Nanobody substitutions against a Haloferacaceae GNAT domain protein

The target was an acetyltransferase (GNAT) domain-containing protein from Haloferacaceae, possibly a single domain of it, with this sequence: MGTSHDADVRPATGGDLVAVMRLLDAAVLEADAAVVSDRIDEGAVLVADGDGRVVGALVLDADADTAHVDAVAVQTERRGRGIGSALVEAAAASVDGDLTAEFDERVRPFYESLGFDVSAADENSENSDRTRLRGRLRGSR

The site combined strand residues D8 to P11 and L46 with a helical face bearing A90, A93 and S94, and included the acidic E42, E89 and D96. All structures and binding outcomes here were predicted from models of the interface, not measured.

The starting nanobody, numbered sequentially rather than by an antibody scheme, was: EVQLVESGGGLVQAGGSLRLSCVASGITGGLRFMAWYRQPPGNERDWVATIYGDNTSYADSVKGRFTVSRDNAKNTLYLQMNSLEPEDTATYYCWDNYRRIWGQGTLVTVSS

Computed backbone of the complex, before any changes:
Amino acid sequence: MGTSHDADVRPATGGDLVAVMRLLDAAVLEADAAVVSDRIDEGAVLVADGDGRVVGALVLDADADTAHVDAVAVQTERRGRGIGSALVEAAAASVDGDLTAEFDERVRPFYESLGFDVSAADENSENSDRTRLRGRLRGSR
Amino acid sequence: EVQLVESGGGLVQAGGSLRLSCVASGITGGLRFMAWYRQPPGNERDWVATIYGDNTSYADSVKGRFTVSRDNAKNTLYLQMNSLEPEDTATYYCWDNYRRIWGQGTLVTVSS
């Protein structure tokens, strides 16, 4: 029997909104459906399609010069298959300049493996905030 | 001003082939993240194919029949469509996700 492969990455369409919101909710990420819908229309939401289903999503907050990954969610049973990496790679190709993200220390190895330079997000005395980190991936030249 | 112009559409019999082109003018830095979409008559615009870096992805309905490619020296995106079916009838649009612009579209009609 054939082996499982990476899901297909594509820009989200309006028909994907419900699936995207379900993924964000399952990942306990706050998201406003109206905002996500606007981001879909702007080409700022990417989805991973596996076996005819949306199994991963990435939401960007992007402008002409910089972009920030607001959310990355991958269906739990599909994690560890490179879907998150594929979404981030596609996001980096979608923007001019650097790609940034904020995350907790548990996912630091994921972002480091993709080449992000990682630093503390909150450099002041407020380090009790679950050690939030900031990553920056330099844009292609 | 940056523009995308599709061409290559037309009337073709089922089982036939067409090659669509999308020429980007007024750009620097080449094509980066590009996609093809299609809008069947009376329906919403559907994703067809994506290309970025060395990666390509396809909607299930076109896998094995359509091939997306690009020539960055000519700022041109291609869609090779083989084994066309009546269900492939649509206006085909190219989309530059990096610059967030649409082409004007090219009509493909597949007759049975």
């Amino acid at each position: 029997m054939g082996t499982s492969h990476d899901a297909d990455v594509r820009p989200a369409t309006g028909g994907d909104l419900v699936a995207v919101m379900r993924l964000l909710d399952a990942a306990v990420l706050e998201a406003d459906a109206a905002v996500v819908s606007d981001r879909i229309d702007e080409g700022a939401v990417l989805v991973a399609d596996g076996d005819g289903r949306v199994v991963g999503a990435l939401v960007l907050d992007a402008d002409a010069d910089t972009a920030h990954v607001d959310a990355v969610a991958v269906q739990t049973e599909r994690r560890g298959r490179g879907i998150g990496s594929a979404l981030v790679e596609a996001a980096a190709a979608s923007v001019d300049g650097d790609l940034t993200a904020e995350f907790d220390e548990r996912v630091r190895p994921f972002y480091e493996s993709l080449g992000f330079d990682v630093s503390a997000a909150d450099e002041n005395s407020e380090n009790s905030d679950r050690t939030r980190l900031r990553g920056r991936l330099r844009g292609s030249r | 001003e940056v523009q995308l112009v599709e061409s290559g559409g037309g009337l073709v019999q089922a089982g036939g082939s067409l090659r669509l082109s999308c020429v980007a003018s007024g750009i620097t830095g080449g094509l980066r993240f590009m996609a093809w979409y299609r809008q069947p008559p009376g329906n919403e615009r559907d994703w067809v194919a994506t290309i970025y870096g060395d990666n390509t992805s396809y909607a299930d309905s076109v896998k094995g029949r359509f091939t997306v490619s690009r020539d960055n020296a000519k700022n041109t995106l291609y869609l090779q469509m083989n084994s066309l079916e009546p269900e492939d009838t649509a206006t085909y649009y190219c989309w530059d996700n990096y610059r967030r612009i649409w082409g004007q579209g090219t009509l493909v009609t597949v007759s049975s």

Its F33 and Y52 both lay against target A90 and A93, while its R32 and K63 formed salt bridges with target D96 and D8, respectively. Each variant was made from the template, meaning the best nanobody up to that point.

N55->R + Y98->N left predicted affinity about level, and the template stayed. In CDR2, arginine turned a hydrogen bond with target E89 into a salt bridge. In CDR3, asparagine gave up the tyrosine's packing against target V95 and D96, kept the D96 hydrogen bond and added bonds to the backbone of A93 and S94. Losses elsewhere, including binder N97's bond to target S94, may have offset these gains.

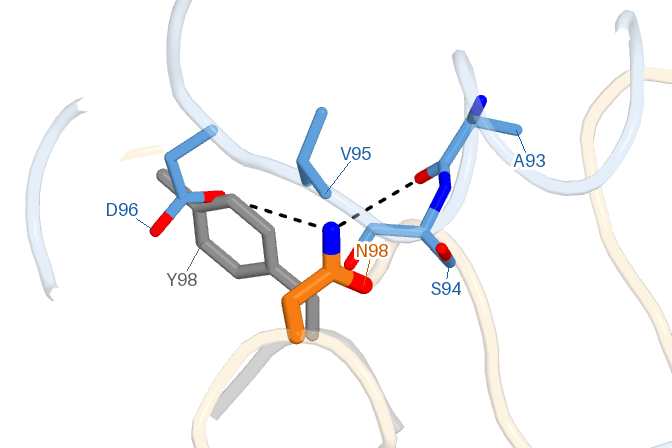
Y98->N beside target A93 to D96, with the old side chain gray, the new one orange and target residues blue. The close-ups each come from a single predicted structure, whose polar contacts are dashed; the text goes by what most predictions agree on, which may be fewer bonds.

R32->M + F33->G + S57->M + Y98->R had a strongly negative predicted effect. The variant could not be placed reliably, so its contacts were unknown. It lacked both the charge that had paired with target D96 and the CDR1 ring that had covered target P11, L46, A90 and A93, either a plausible cost.

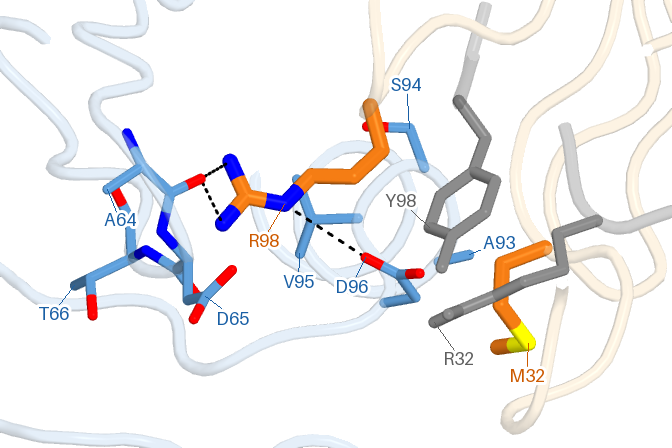
Y98->R and R32->M with target A64 to T66 and A93 to D96.

With Y52->R + Y98->Q, predicted affinity fell sharply. No dependable complex emerged. The tyrosines had rested on adjoining target patches, one around V9, A90 and A93 and the other from S94 to D96, and flexible polar chains probably covered these less well.

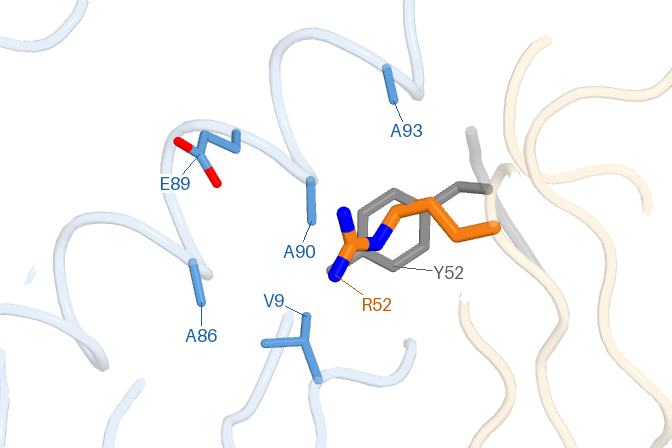
Y52->R with target V9, A86, E89, A90 and A93.

T50->G + N97->Q also lowered predicted affinity greatly, leaving the binding geometry uncertain. Binder T50 had only grazed the target strand, whereas N97 had touched target P11 and hydrogen-bonded to S94 and the G43 backbone. A longer amide might have misaligned those bonds, or glycine might have loosened CDR2.

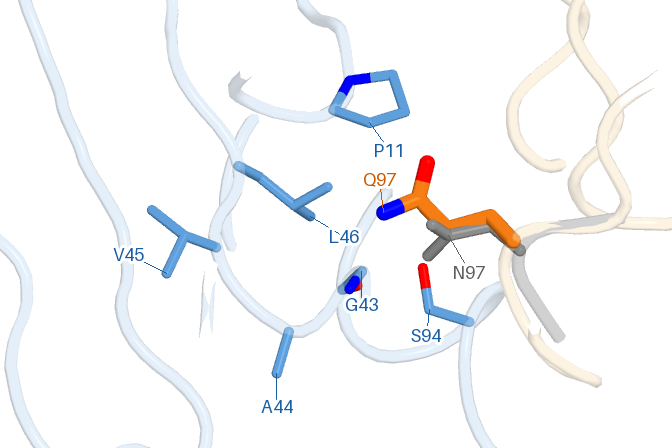
N97->Q overlaid on the template's pose, near target P11, G43, L46 and S94.

The predicted effect of Y52->D + N97->L was strongly negative, with no trustworthy placement. Aspartate replaced a ring lying against target E89 and may have been repelled by that acid. Leucine could not supply the side-chain hydrogen bonds of binder N97.

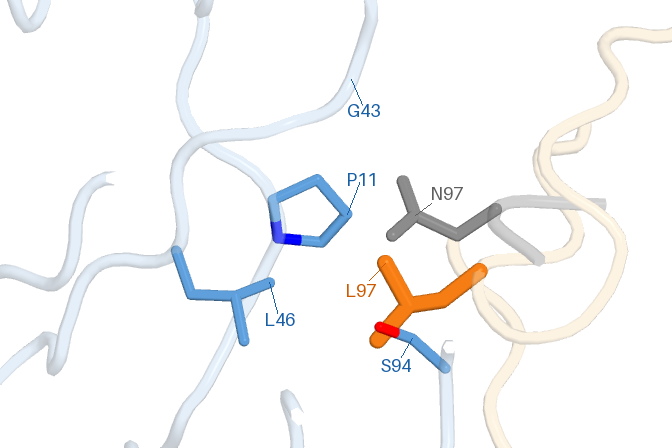
N97->L among target P11, G43, L46 and S94.

R32->Y + F33->T brought a steep fall in predicted affinity. Although the new contacts were unresolved, CDR1 had again lost its positive partner for target D96, and threonine was probably too small to span the nonpolar patch under the phenylalanine.

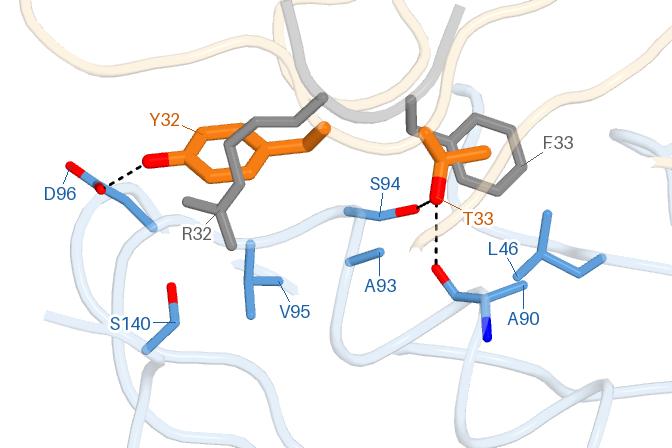
F33->T and R32->Y with target L46, A90 and A93 to D96.

R32->K + D54->G + N55->K + Y98->N raised predicted affinity and became the template. K32 kept the salt bridge to target D96 but lost the bond to the V95 backbone. K55 formed a salt bridge with target E89, and N98 again bonded to the backbone of target A93 and S94. Binder position 54 had no stable contact before or after, though removing an acid may have suited this acidic site. Since similar substitutions at 55 and 98 had been neutral together, those at 32 or 54 may have mattered, but neither was tested alone.

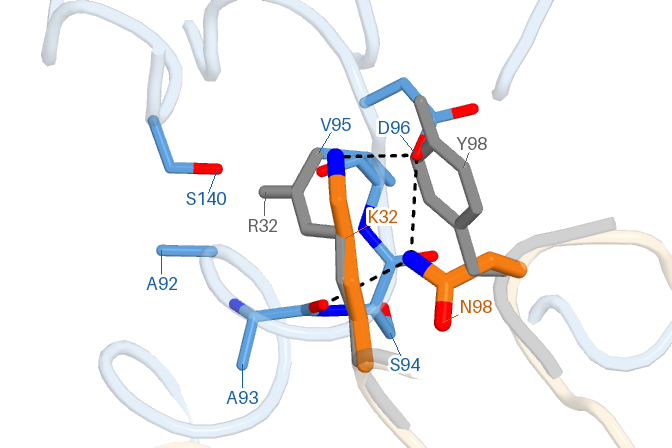
Y98->N and R32->K with target A92 to D96 and S140.

For F33->L + Y52->Q + S57->I + Y58->A, predicted affinity dropped far below that of the new template, and the model gave no reliable arrangement. Both rings over target A90 and A93 were gone, a likely cost, although the two substitutions beside target D8 could also have contributed.

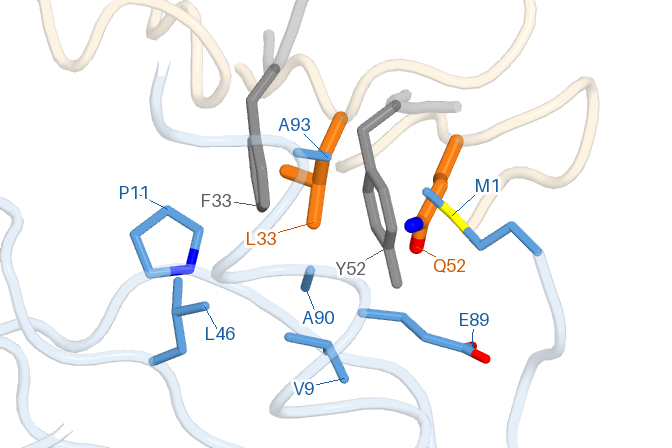
F33->L and Y52->Q with target V9, P11, L46, E89, A90 and A93.

T50->E + R100->L had a large negative predicted effect, again without a settled pose. Binder R100 had lain against target E42 and bonded to its backbone, a bond that leucine's side chain could not make. Glutamate added bulk near target V9 to P11, and both substitutions shifted the charge in a direction that an acidic surface would presumably disfavor.

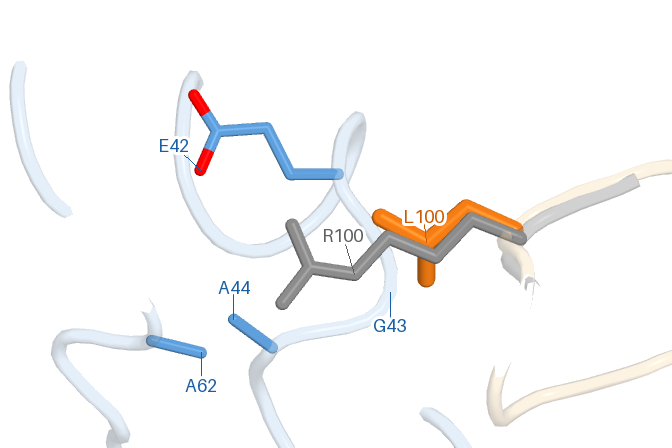
R100->L overlaid on the template's pose, near target E42, G43, A44 and A62.

S57->P + Y58->T lowered predicted affinity, though less severely. Binder position 57 still packed against target D8 and position 58 still only brushed it, so the contacts did not explain the fall. Proline may have strained the CDR2 backbone.

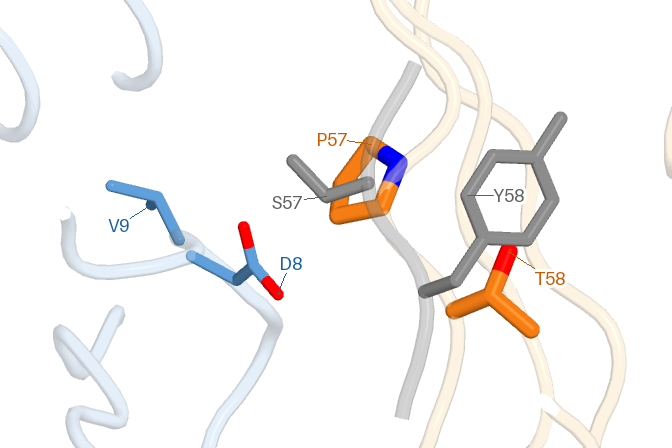
S57->P and Y58->T beside target D8 and V9.

K55->H + N97->H had a positive predicted effect, and both were carried into the template. H97 kept the hydrogen bond to the target G43 backbone and added packing against P11 and G43, suggesting that a polar ring filled this spot better than an amide. H55 traded the salt bridge with target E89 for a hydrogen bond. Binder T50 and S57 also gained bonds to the target V9 backbone, and Y52 regained contact with target E89, while binder Y37 lost contact with target T13. The two histidines' contributions could not be separated.

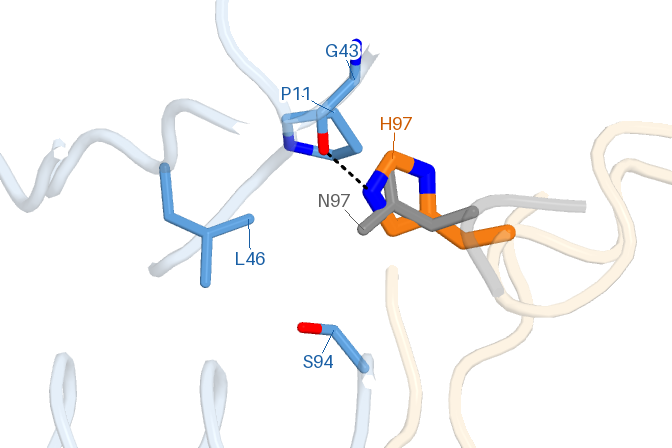
N97->H among target P11, G43, L46 and S94.

After Y52->R + S57->L, predicted affinity fell heavily and the complex could not be modeled with confidence. In the template, Y52 had packed against target V9, E89, A90 and A93 and bonded to the A86 backbone, while S57 had bonded to the target V9 backbone. The replacements probably disrupted this close fit between strand and helix.

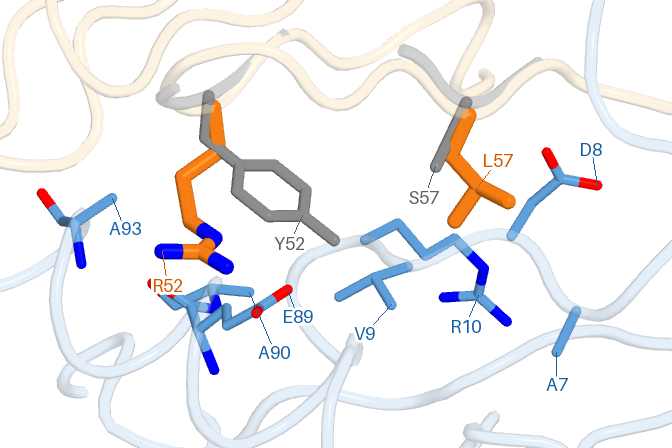
Y52->R and S57->L overlaid on the template's pose, with target A7 to R10, E89, A90 and A93.

T28->S + Y52->W + H97->M + N98->K was strongly negative in its predicted effect and yielded no credible pose. Binder T28 had made no lasting contact, but the other three had each combined packing with hydrogen bonds to the target backbone, making them likelier sources of the loss.

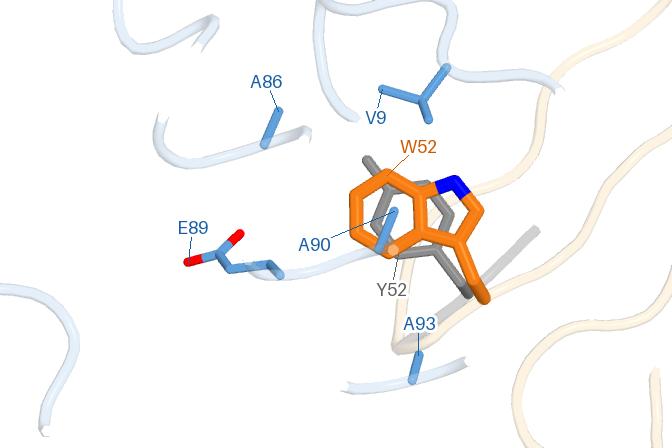
Y52->W with target V9, A86, E89, A90 and A93.

K32->Y + Y52->I reduced predicted affinity by a wide margin. The new contacts were undetermined, but tyrosine could not preserve the salt bridge to target D96, and isoleucine offered neither a flat ring for the helix nor a hydroxyl for the target A86 backbone.

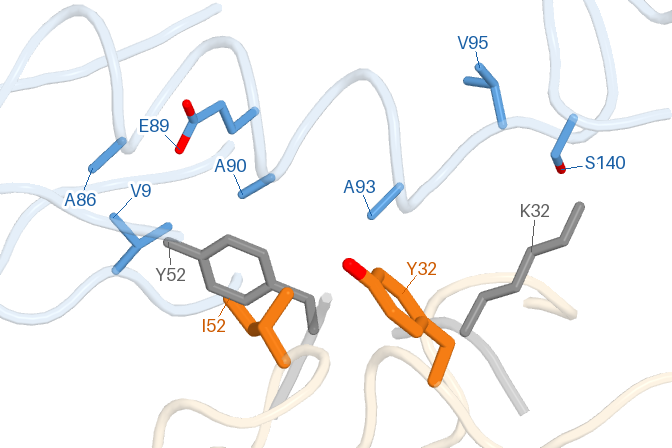
Y52->I and K32->Y with target V9, A86, E89, A90, A93 and V95.

With Y52->W + N98->K, the predicted effect was again strongly negative. Tryptophan retained the tyrosine's packing but lost its bond to the target A86 backbone. Lysine gained a salt bridge to target D96 while giving up the backbone bonds to A93 and S94, and binder D60 lost its bond to target G52. Extra bulk and charge apparently did not make up for those hydrogen bonds.

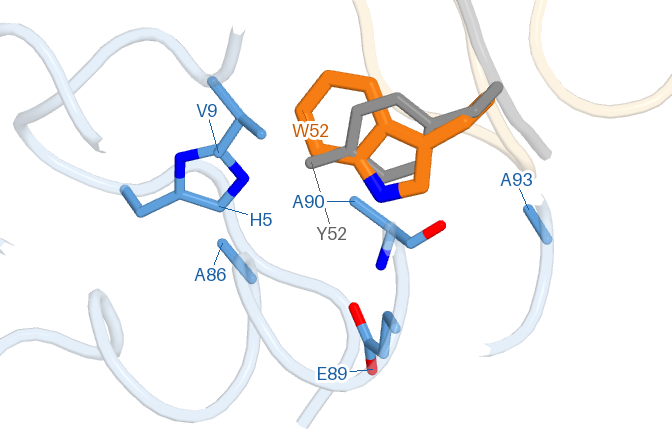
Y52->W with target H5, V9, A86, E89, A90 and A93.

K32->H + Y58->A caused a large fall in predicted affinity. Histidine, shorter than lysine and mostly neutral, lost the salt bridge to target D96 and only skimmed A93 and R141. Binder position 58 lost its backbone hydrogen bond to target D8, perhaps because the tyrosine had helped position that segment.

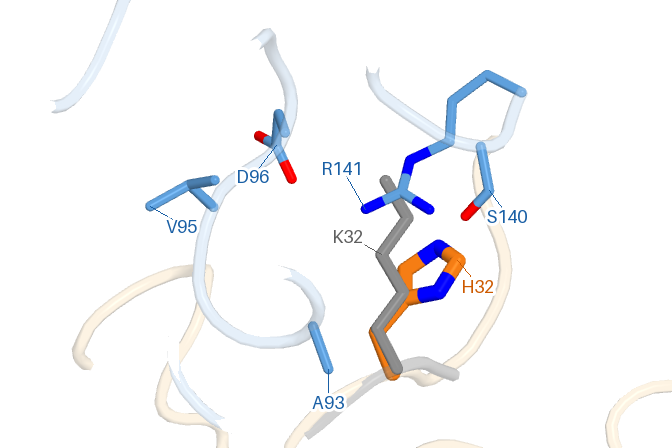
K32->H near target A93, V95, D96, S140 and R141.

G53->S + H55->N + H97->Q + N98->K sent predicted affinity far down. S53 made only glancing contact with the target helix, and N55 no longer held target E89. Q97 kept the bond to target G43, while K98 again exchanged backbone bonds for a salt bridge with target D96. Binder Y58, D60 and R100 each lost a hydrogen bond too, suggesting a shift across the interface.

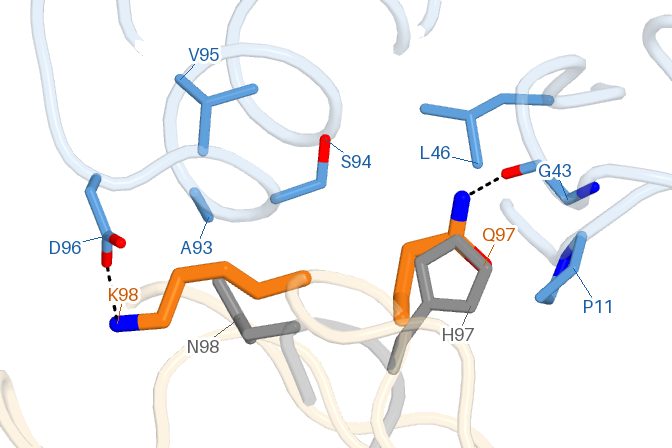
H97->Q and N98->K with target P11, G43, L46 and A93 to D96.

The predicted effect of K32->E + Y58->G was large and negative. Glutamate lost the salt bridge and probably repelled target D96, and binder N98 lost its bonds to target S94 and D96. G58 gave up the backbone bond to target D8. Added packing by binder W47 and R100 evidently did not compensate.

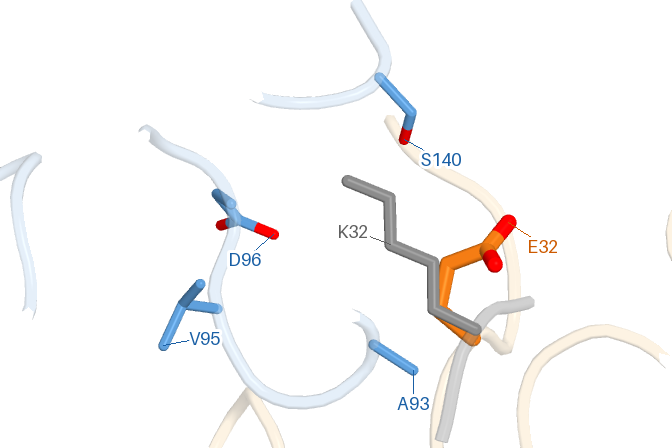
K32->E near target A93, V95, D96 and S140.

The best design overall carried R32->K + D54->G + N55->H + N97->H + Y98->N. Its predicted affinity was far above the starting nanobody's, with moderate confidence in the modeled interface. Its sequence was: EVQLVESGGGLVQAGGSLRLSCVASGITGGLKFMAWYRQPPGNERDWVATIYGGHTSYADSVKGRFTVSRDNAKNTLYLQMNSLEPEDTATYYCWDHNRRIWGQGTLVTVSS

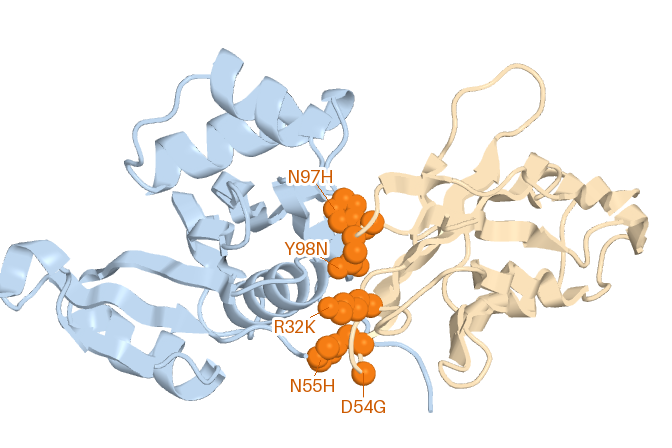
The whole final complex, with the target pale blue, the binder pale orange and side chains that differ from the start as orange spheres.

The predictions favored an aromatic center, with binder F33 over target P11, L46, A90 and A93, and binder Y52 between target V9 and the helix. Around it they favored lysine at 32 for target D96, a hydrogen-bonding histidine at 55 for E89, another at 97 against P11 and G43, and asparagine at 98 for the backbone of A93 and S94. Binder T50 and S57 supplied small polar side chains along the strand, Y58 and K63 held target D8, and R100 reached the backbone of target E42 and G43.

They disfavored variants that replaced either central ring, removed the positive charge at 32, introduced acids, or put proline at 57 or lysine at 98. Because substitutions always came in groups, these preferences remained inferences, but preserving close packing and hydrogen bonds to the target backbone appeared to matter more than adding salt bridges.